A lysine on a strand of the target stood out in this binding site, with hydrophobic side chains on one side of it and the glutamates of a helix nearby. The target was nucleoside 2-deoxyribosyltransferase from Candidatus Bathyarchaeota, and the binder was a 122-residue nanobody. All structures and binding effects described here were predicted by computation, and none was measured in a laboratory.

Target sequence: MVKVYIAGPLFTEGERWLLERVDEACRNLGLETYLPHRDTSPEMGVHKIYESHLKALKECEVLVAVLDGADVDSGTAFELGYFKALGKPVIGLRTDLRALHLPRHGETPEVNLMVRFSLDKYVKSLAELAEALK

Starting nanobody: EVQLQASGGGLVQAGGSLRLSCAASGSIDRMLRMAWYRQSPGKERELVAKSQLFKTDYADSVKGRFTISNDAAKNTVDLQMNSLKPEDTAVYYCNALFALKGSPPGKTEDVWGQGTQVTVSS

The predicted pose of the binder on its target:
């Protein structure tokens, strides 16, 4: 059974909602998931939470990173980089439309170049994510 | 309006090799998944090879002999077929799912190429 690490910002209700939709999409396909705000709790304390995340990064076989925001969340970028160094596949999901006005004269990636070119798949909706995981 | 155009089919002797290629055209943003299927007379179309993010699925009858590959920059999907057998004789079809250019992101299109005949003689 493939287990998916779900990475992304969790600071707002919208951010948590989106990660929960990613979790649902994975589980609807029969995949197991690690969802940080479901699978840890504040009572653990910050060091135990970090240890839990790191263990999950080592155990999961695929990482799905939500890349929305003005820049990629630093925790998400760390987790993505760690996962890439382990040689495991990374999917990036970006639903954020704010970068639609990219320079018409230049070739600027929609997200930071280190993140963009670390992705094995780049998807822009939950529907595309589900198709990419099949 | 995305189209897949297959090439590389033909007649080959048993034990030989062929490389099928499928080139995509149209307003393509990203290729999400890809596969090759085949159909022999009187049989249903069957999956030959499917490339997924973390694994590649091959039909048992072609494992070790066929290799699926792609060039995402050129939107091509290839199938390298080695050690061909008469049983591999079929019409081969490429299939891919594309995310199309557009705003908001991104309608998808599941596209089938026209078949290409592969005939393997004894």
């Amino acid at each position: 059974m493939v287990k998916v690490y779900i990475a992304g910002p969790l600071f707002t209700e919208g951010e948590r909602w989106l990660l929960e939709r990613v979790d649902e999409a994975c589980r609807n396909l029969g995949l197991e998931t690690y969802l940080p705000h479901r699978d840890t709790s504040p009572e653990m304390g910050v060091h135990k939470i970090y240890e839990s995340h790191l263990k999950a990064l080592k155990e999961c076989e695929v990482l799905v990173a939500v890349l929305d925001g003005a820049d990629v969340d630093s925790g998400t970028a760390f987790e993505l980089g760690y996962f890439k160094a382990l040689g495991k596949p990374v999917i990036g999901l970006r639903t954020d439309l704010r970068a639609l006005h990219l320079p018409r004269h230049g070739e600027t990636p929609e997200v930071n170049l280190m993140v963009r070119f670390s992705l094995d798949k780049y998807v822009k909706s939950l529907a595309e994510l589900a198709e990419a995981l099949k | 309006e995305v189209q897949l155009q297959a090439s590389g089919g033909g007649l080959v002797q048993a034990g030989g090799s062929l490389r099928l290629s499928c080139a995509a055209s149209g307003s393509i943003d990203r290729m999400l998944r890809m596969a090759w299927y085949r159909q022999s007379p009187g049989k249903e179309r069957e999956l030959v090879a499917k490339s997924q993010l973390f694994k590649t699925d091959y039909a048992d009858s072609v494992k070790g002999r066929f290799t699926i590959s792609n060039d995402a920059a050129k939107n091509t999907v290839d199938l390298q077929m080695n050690s061909l057998k008469p049983e591999d004789t079929a019409v081969y079809y490429c299939n891919a799912l594309f995310a199309l250019k557009g705003s908001p992101p991104g309608k998808t299109e599941d596209v089938w190429g026209q078949g290409t005949q592969v005939t393997v003689s004894s």

Numbering runs sequentially along each chain, not by an antibody scheme. At the outset, the nanobody's CDR1 lay along target Lys121, Tyr122 and Lys124, its CDR2 covered the hydrophobic patch around Val62, Pro89 and Ile91, and its CDR3 reached target Leu97 and Glu131. Each trial was built on and compared with the reference, the best design up to that point.

## Trial 1: M31E

Predicted affinity rose with M31E. Binder Met31 had only grazed target Lys121, whereas glutamate formed a salt bridge and a backbone hydrogen bond with it. Since binder Leu32 lost its own backbone bond to that lysine, the charge pair was the likelier source of the gain. This variant became the reference.

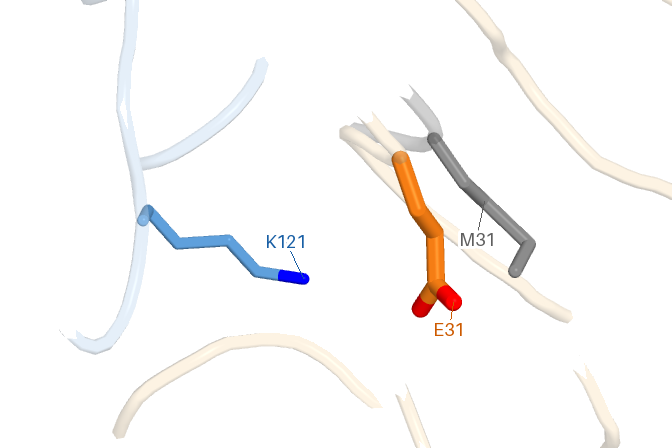
M31E beside target Lys121, with the old side chain gray, the new one orange and the target blue. Here and below, any dashes link polar atoms that lie close in one sampled model; the description keeps to bonds found in a majority of the models.

## Trial 2: R30Y, L53E, A99H

Together, R30Y, L53E and A99H greatly reduced predicted binding, and no reliable pose emerged. Binder Arg30 had paired with target Glu128 and bonded to the Tyr122 backbone, while binder Leu53 had covered hydrophobic surface and Ala99 had made little contact. Removing a salt bridge and putting a carboxylate on a nonpolar patch were both plausible costs.

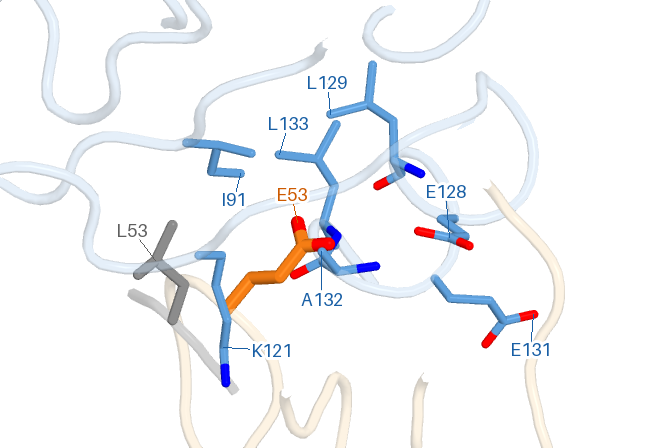
L53E laid onto the reference pose, near target Ile91, Lys121 and Leu133.

## Trial 3: L32I

L32I left predicted binding essentially unchanged and was not kept. Isoleucine retained leucine's contact with target Glu128, added Glu131 and Ala132, and made a backbone hydrogen bond to Lys121. Binder Gly106 lost its backbone bond to Glu128, which may have offset these additions.

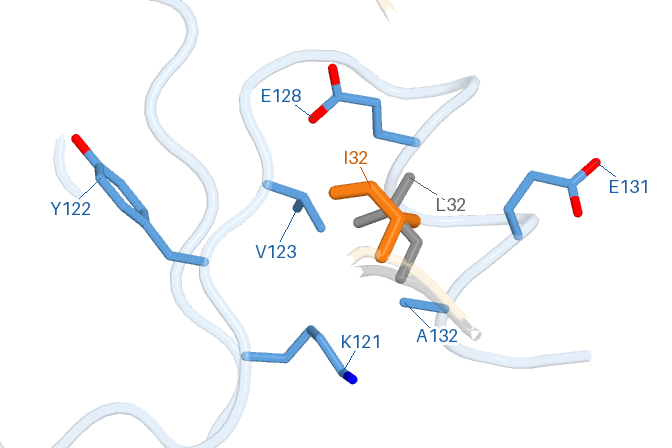
L32I among target Lys121, Glu128, Glu131 and Ala132.

## Trial 4: F54L

The replacement F54L gave a better predicted binder and was carried forward. Binder Phe54 had rested against target Val2, Leu31, Val62 and Leu133, while the smaller leucine kept only Val62 and Leu133. The contacts alone did not explain the improvement.

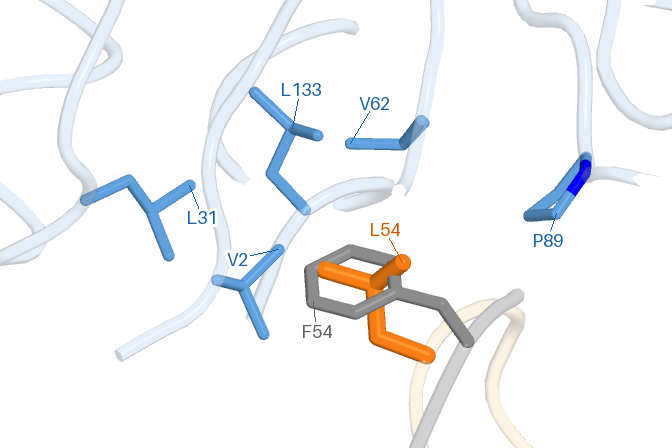
F54L with target Val2, Leu31, Val62, Pro89 and Leu133.

## Trial 5: R30Q, Q52E, L53W

A variant with R30Q, Q52E and L53W underperformed badly in silico and could not be placed with confidence. Glutamine lacked the charge that paired binder Arg30 with target Glu128. Glutamate lacked the amide with which binder Gln52 could donate a hydrogen bond to the target's Glu131 backbone, and tryptophan may have been too bulky at 53. These effects could not be separated.

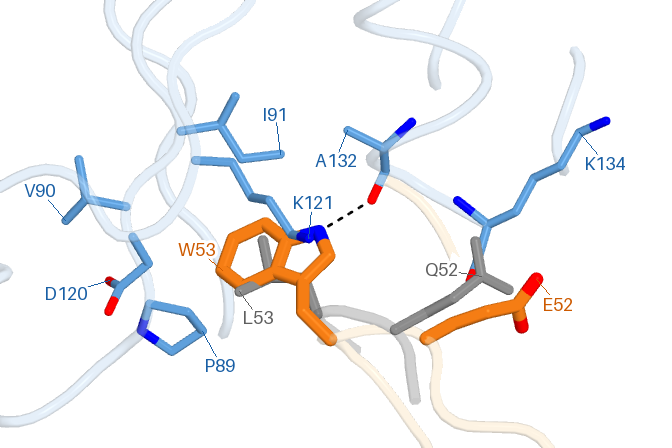
L53W and Q52E near target Pro89, Ile91, Lys121 and Lys134.

## Trial 6: E31M, Q52E, L54F

Predicted affinity fell steeply with E31M, Q52E and L54F, leaving no dependable pose. The replacements at 31 and 54 undid the earlier gains, including the salt bridge to target Lys121, so this was the starting nanobody with Q52E alone. Because the start had a defined interface, the loss of the pose pointed to a role for binder Gln52.

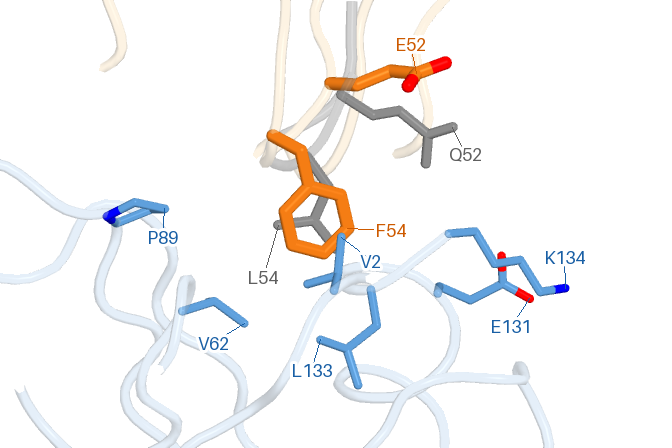
L54F and Q52E near target Val62, Glu131, Leu133 and Lys134.

## Trial 7: E31M, Q52T, L54F

The combination E31M, Q52T and L54F was far inferior by the score. Its pose was again uncertain, although position 52 was now neutral, so negative charge was probably not the whole difficulty in the previous trial. Threonine may have been too short to reach the target's Glu131 backbone and Lys134 as glutamine had.

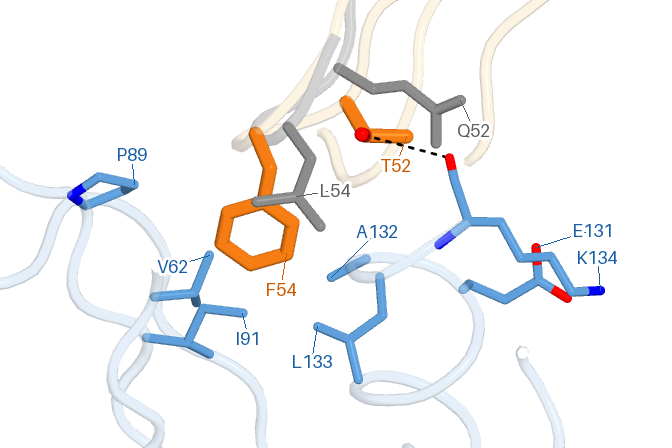
L54F and Q52T with target Val62, Pro89, Glu131 and Lys134.

## Trial 8: L32W

L32W made a poorer predicted binder. Tryptophan kept leucine's contact with target Glu128 and also reached Val123 and Ala132, so lost packing did not account for the result. The large, rigid indole may have fitted awkwardly between the target's strand and helix.

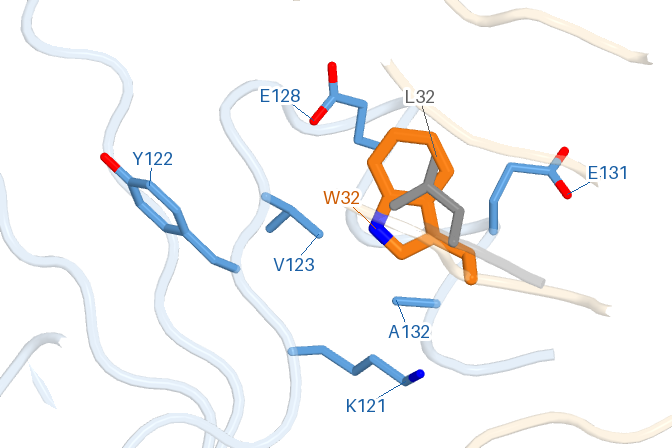
L32W beside target Val123, Glu128 and Ala132.

## Trial 9: L53G

With L53G alone, predicted binding was sharply reduced. Leucine had pressed against target Pro89, Ile91 and Lys121, whereas glycine merely brushed Lys121 and Ala132. The pose shifted: binder Leu54 left target Leu133 for Pro89 and Ile91, binder Gln52 traded contact with Lys134 for a hydrogen bond to Glu131, and binder Glu31 lost its salt bridge. The side chain at 53 thus appeared both to cover the patch and to hold its neighbours in register.

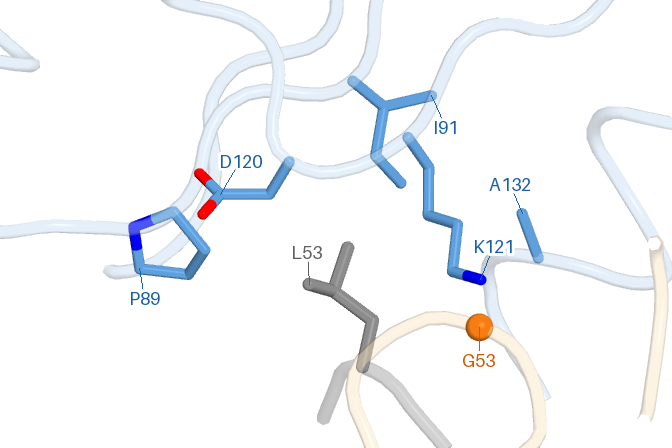
L53G with target Pro89, Ile91, Lys121 and Ala132.

## Trial 10: E31I, L54A, L97W

E31I, L54A and L97W produced a much poorer predicted binder, with no trustworthy pose. Isoleucine could not form a salt bridge with target Lys121, alanine offered less surface to Val62 and Leu133, and tryptophan added bulk where binder Leu97 had met target Glu131. Any of these could have contributed.

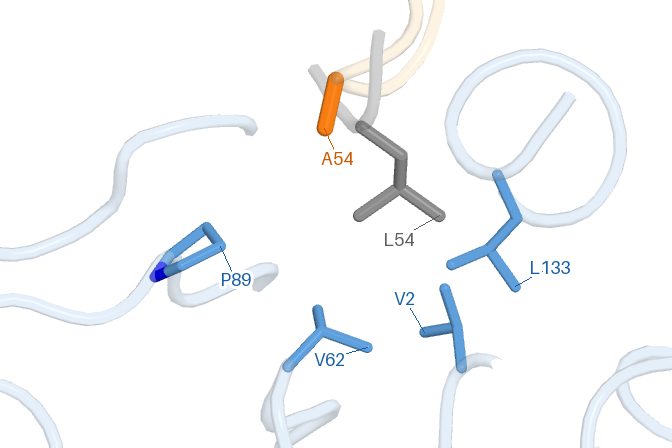
L54A laid onto the reference pose, with target Val2, Val62, Pro89 and Leu133.

## Trial 11: L53E, L54I, A99L

After L53E, L54I and A99L, predicted affinity fell far below that of the reference. No pose was well supported. As in trial 2, a glutamate replaced the leucine that had covered target Pro89 and Ile91, and the cost of burying a charge was a reasonable suspect, although it was never tested alone.

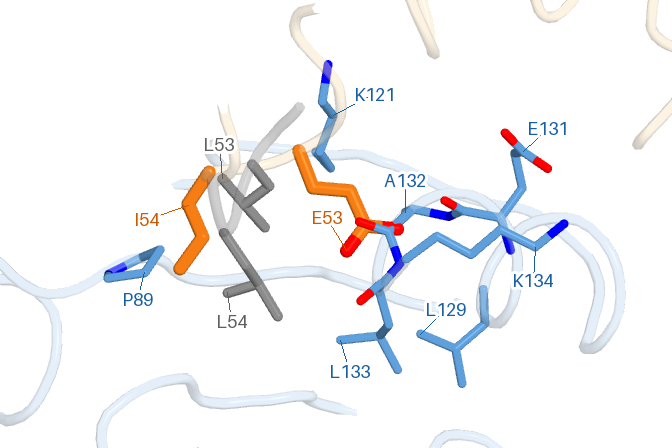
L53E and L54I laid onto the reference pose, near target Pro89, Lys121 and Leu133.

## Trial 12: L32I, L53F, L54F

The variant carrying L32I, L53F and L54F outperformed the reference in silico and took its place. Binder Phe53 kept leucine's contacts and extended to target Val62, Val90, Asp120 and Leu133. Binder Phe54 added target Val2 and Pro89, and Ile32 added target Glu131 and Ala132. Elsewhere, binder Lys50 bonded to the Lys134 backbone of the target, while binder Asp29 lost its salt bridge to Lys124 and Gly106 its bond to Glu128.

This design differed from the neutral variant of trial 3 only by L53F. The gain could therefore be traced to Phe53, whose flat ring probably covered the patch more fully.

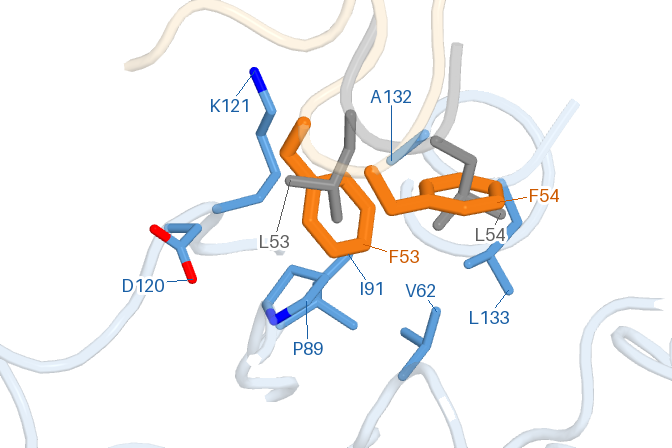
L53F and L54F against target Val62, Pro89, Ile91, Lys121 and Leu133.

## Trial 13: R30N, E31F, T108S

R30N, E31F and T108S reduced predicted binding, and the nanobody adopted a different pose. Its Asn30 bonded to the backbone of target Leu29, its Phe31 found no lasting partner, and its Ser108 skimmed target Gly30, away from threonine's former partner Glu128. Losing the salt bridges to target Glu128 and Lys121 together may have released CDR1.

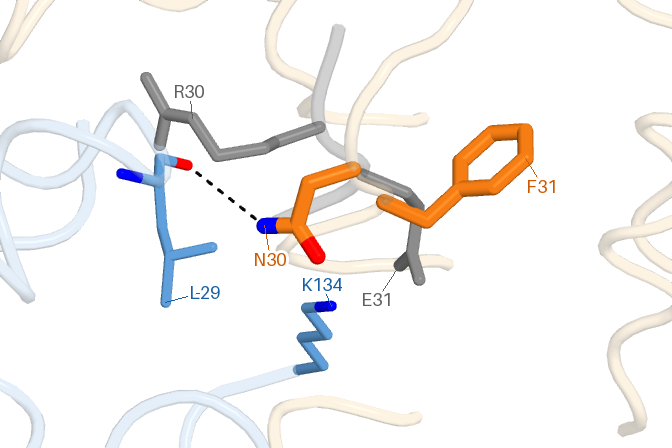
R30N and E31F with target Leu29 and Lys134, the old binder laid onto the new pose.

## Trial 14: R30I, E31L, F53L

The set R30I, E31L and F53L was markedly inferior by the score and gave no credible pose. Nonpolar side chains could not reproduce the binder's charge pairs with target Glu128 and Lys121, and leucine gave up the broader ring at 53. Both kinds of loss probably mattered.

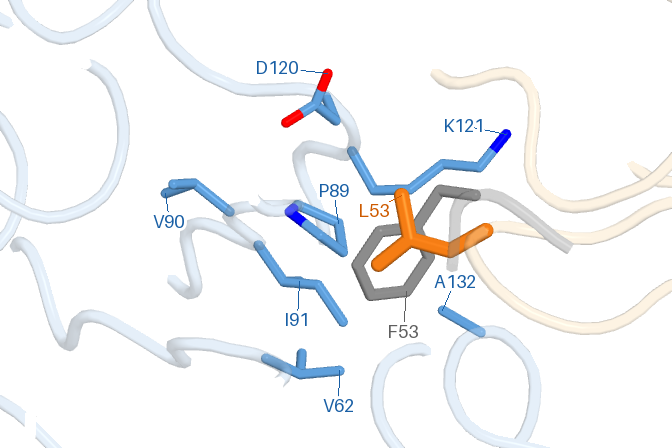
F53L near target Val62, Pro89, Ile91 and Lys121.

## Trial 15: R30A, F53V, F54L

Predicted affinity fell heavily with R30A, F53V and F54L. Binder Ala30 scarcely reached target Tyr122 and Glu128, and Val53 held only target Pro89, Ile91 and Lys121. Binder Leu54 exchanged target Pro89 for Leu31. The nanobody's Asp29 regained its salt bridge, but its Arg33 lost the one to target Glu131 and its Lys50 lost the backbone bond. The smaller side chains seemed to weaken polar and hydrophobic contacts at once.

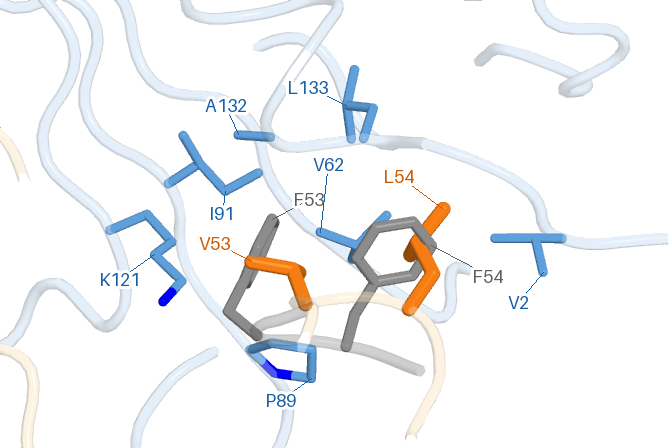
F53V and F54L with target Val2, Val62, Pro89, Ile91 and Leu133.

## Trial 16: R30K, F53L, A99T

With R30K, F53L and A99T, the design underperformed by a wide margin in silico, and its pose was unresolved. Lysine preserved the positive charge at 30 but lacked the guanidinium group, which can engage a carboxylate and a backbone carbonyl together. Since binder Phe53 was also lost, the trial did not show whether lysine alone would have served.

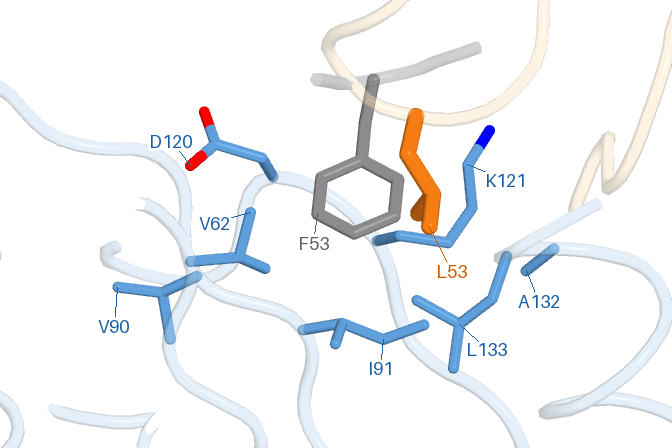
F53L laid onto the reference pose, beside target Val62, Ile91, Lys121 and Leu133.

## Trial 17: R30Q, I32Y, Q52I

R30Q, I32Y and Q52I yielded a far poorer predicted binder. Binder Gln30 kept the bond to the target's Tyr122 backbone but not the salt bridge to Glu128, which accepted a hydrogen bond from binder Tyr32. Binder Ile52 lay against target Leu133 and Lys134 without glutamine's backbone bond, and binder Arg33 lost its salt bridge to Glu131. The new contacts apparently did not repay the lost polar ones.

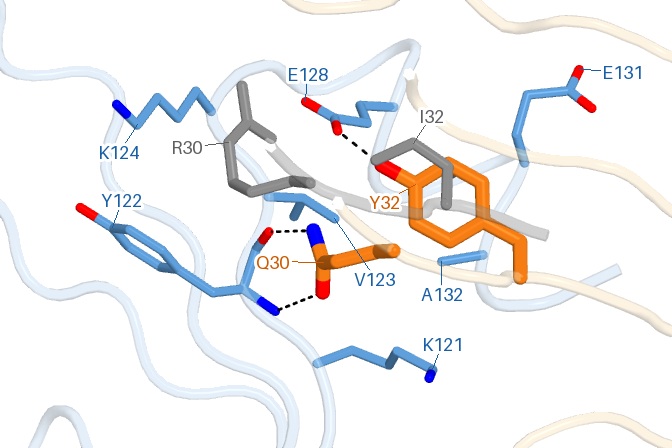
I32Y and R30Q among target Tyr122, Val123, Lys124 and Glu128.

## Trial 18: K50R, P105A, T108S

Predicted binding was improved by K50R, P105A and T108S, and all were retained. Binder Arg50 leaned on target Lys134 instead of bonding to its backbone, Ala105 largely withdrew from target Leu97, and Ser108 kept threonine's contact with target Glu128. Binder Gly106 gained a backbone hydrogen bond to target Ser125. Removing the proline may have let CDR3 settle into that bond, but no replacement could be credited individually.

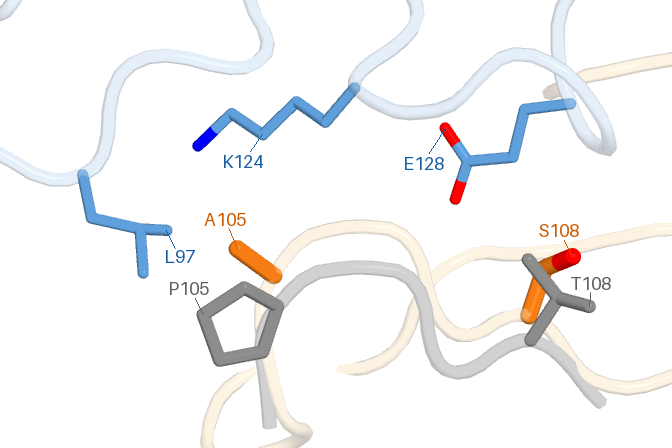
T108S and P105A near target Leu97, Lys124 and Glu128.

## The resulting design

The design from trial 18 was the best overall and far superior to the start by the score. It carried M31E, L32I, K50R, L53F, P105A and T108S.

Final nanobody: EVQLQASGGGLVQAGGSLRLSCAASGSIDREIRMAWYRQSPGKERELVARSQFFKTDYADSVKGRFTISNDAAKNTVDLQMNSLKPEDTAVYYCNALFALKGSPAGKSEDVWGQGTQVTVSS

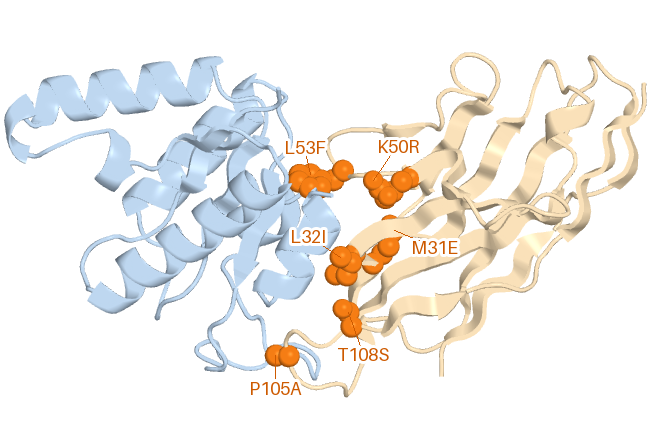
The final complex, with the target pale blue, the binder pale orange and side chains that differ from the start as orange spheres.

## What the target wanted

The predictions favored a hydrophobic anchor in CDR2 beside complementary charges in CDR1. Binder position 53 did best as phenylalanine, spread over target Val62, Pro89, Ile91 and Leu133, with leucine or phenylalanine next to it at 54. Binder Glu31 paired with target Lys121, Arg30 with target Glu128 and the Tyr122 backbone, and Arg33 with target Glu131, although only the first of these pairs was tested alone. The models also favored a medium aliphatic side chain at 32 and a glutamine at 52 able to bond to the target backbone, while Arg50, Ala105 and Ser108 helped as a group.

The clearest things to avoid were removal of the side chain at 53 and tryptophan at 32. Predicted binding also fell in every combination that replaced binder Arg30, Glu31 or Gln52, or put a charge at 53. Extra contacts did not reliably help, and the favored design matched nonpolar surface to the patch while keeping the salt bridges beside it.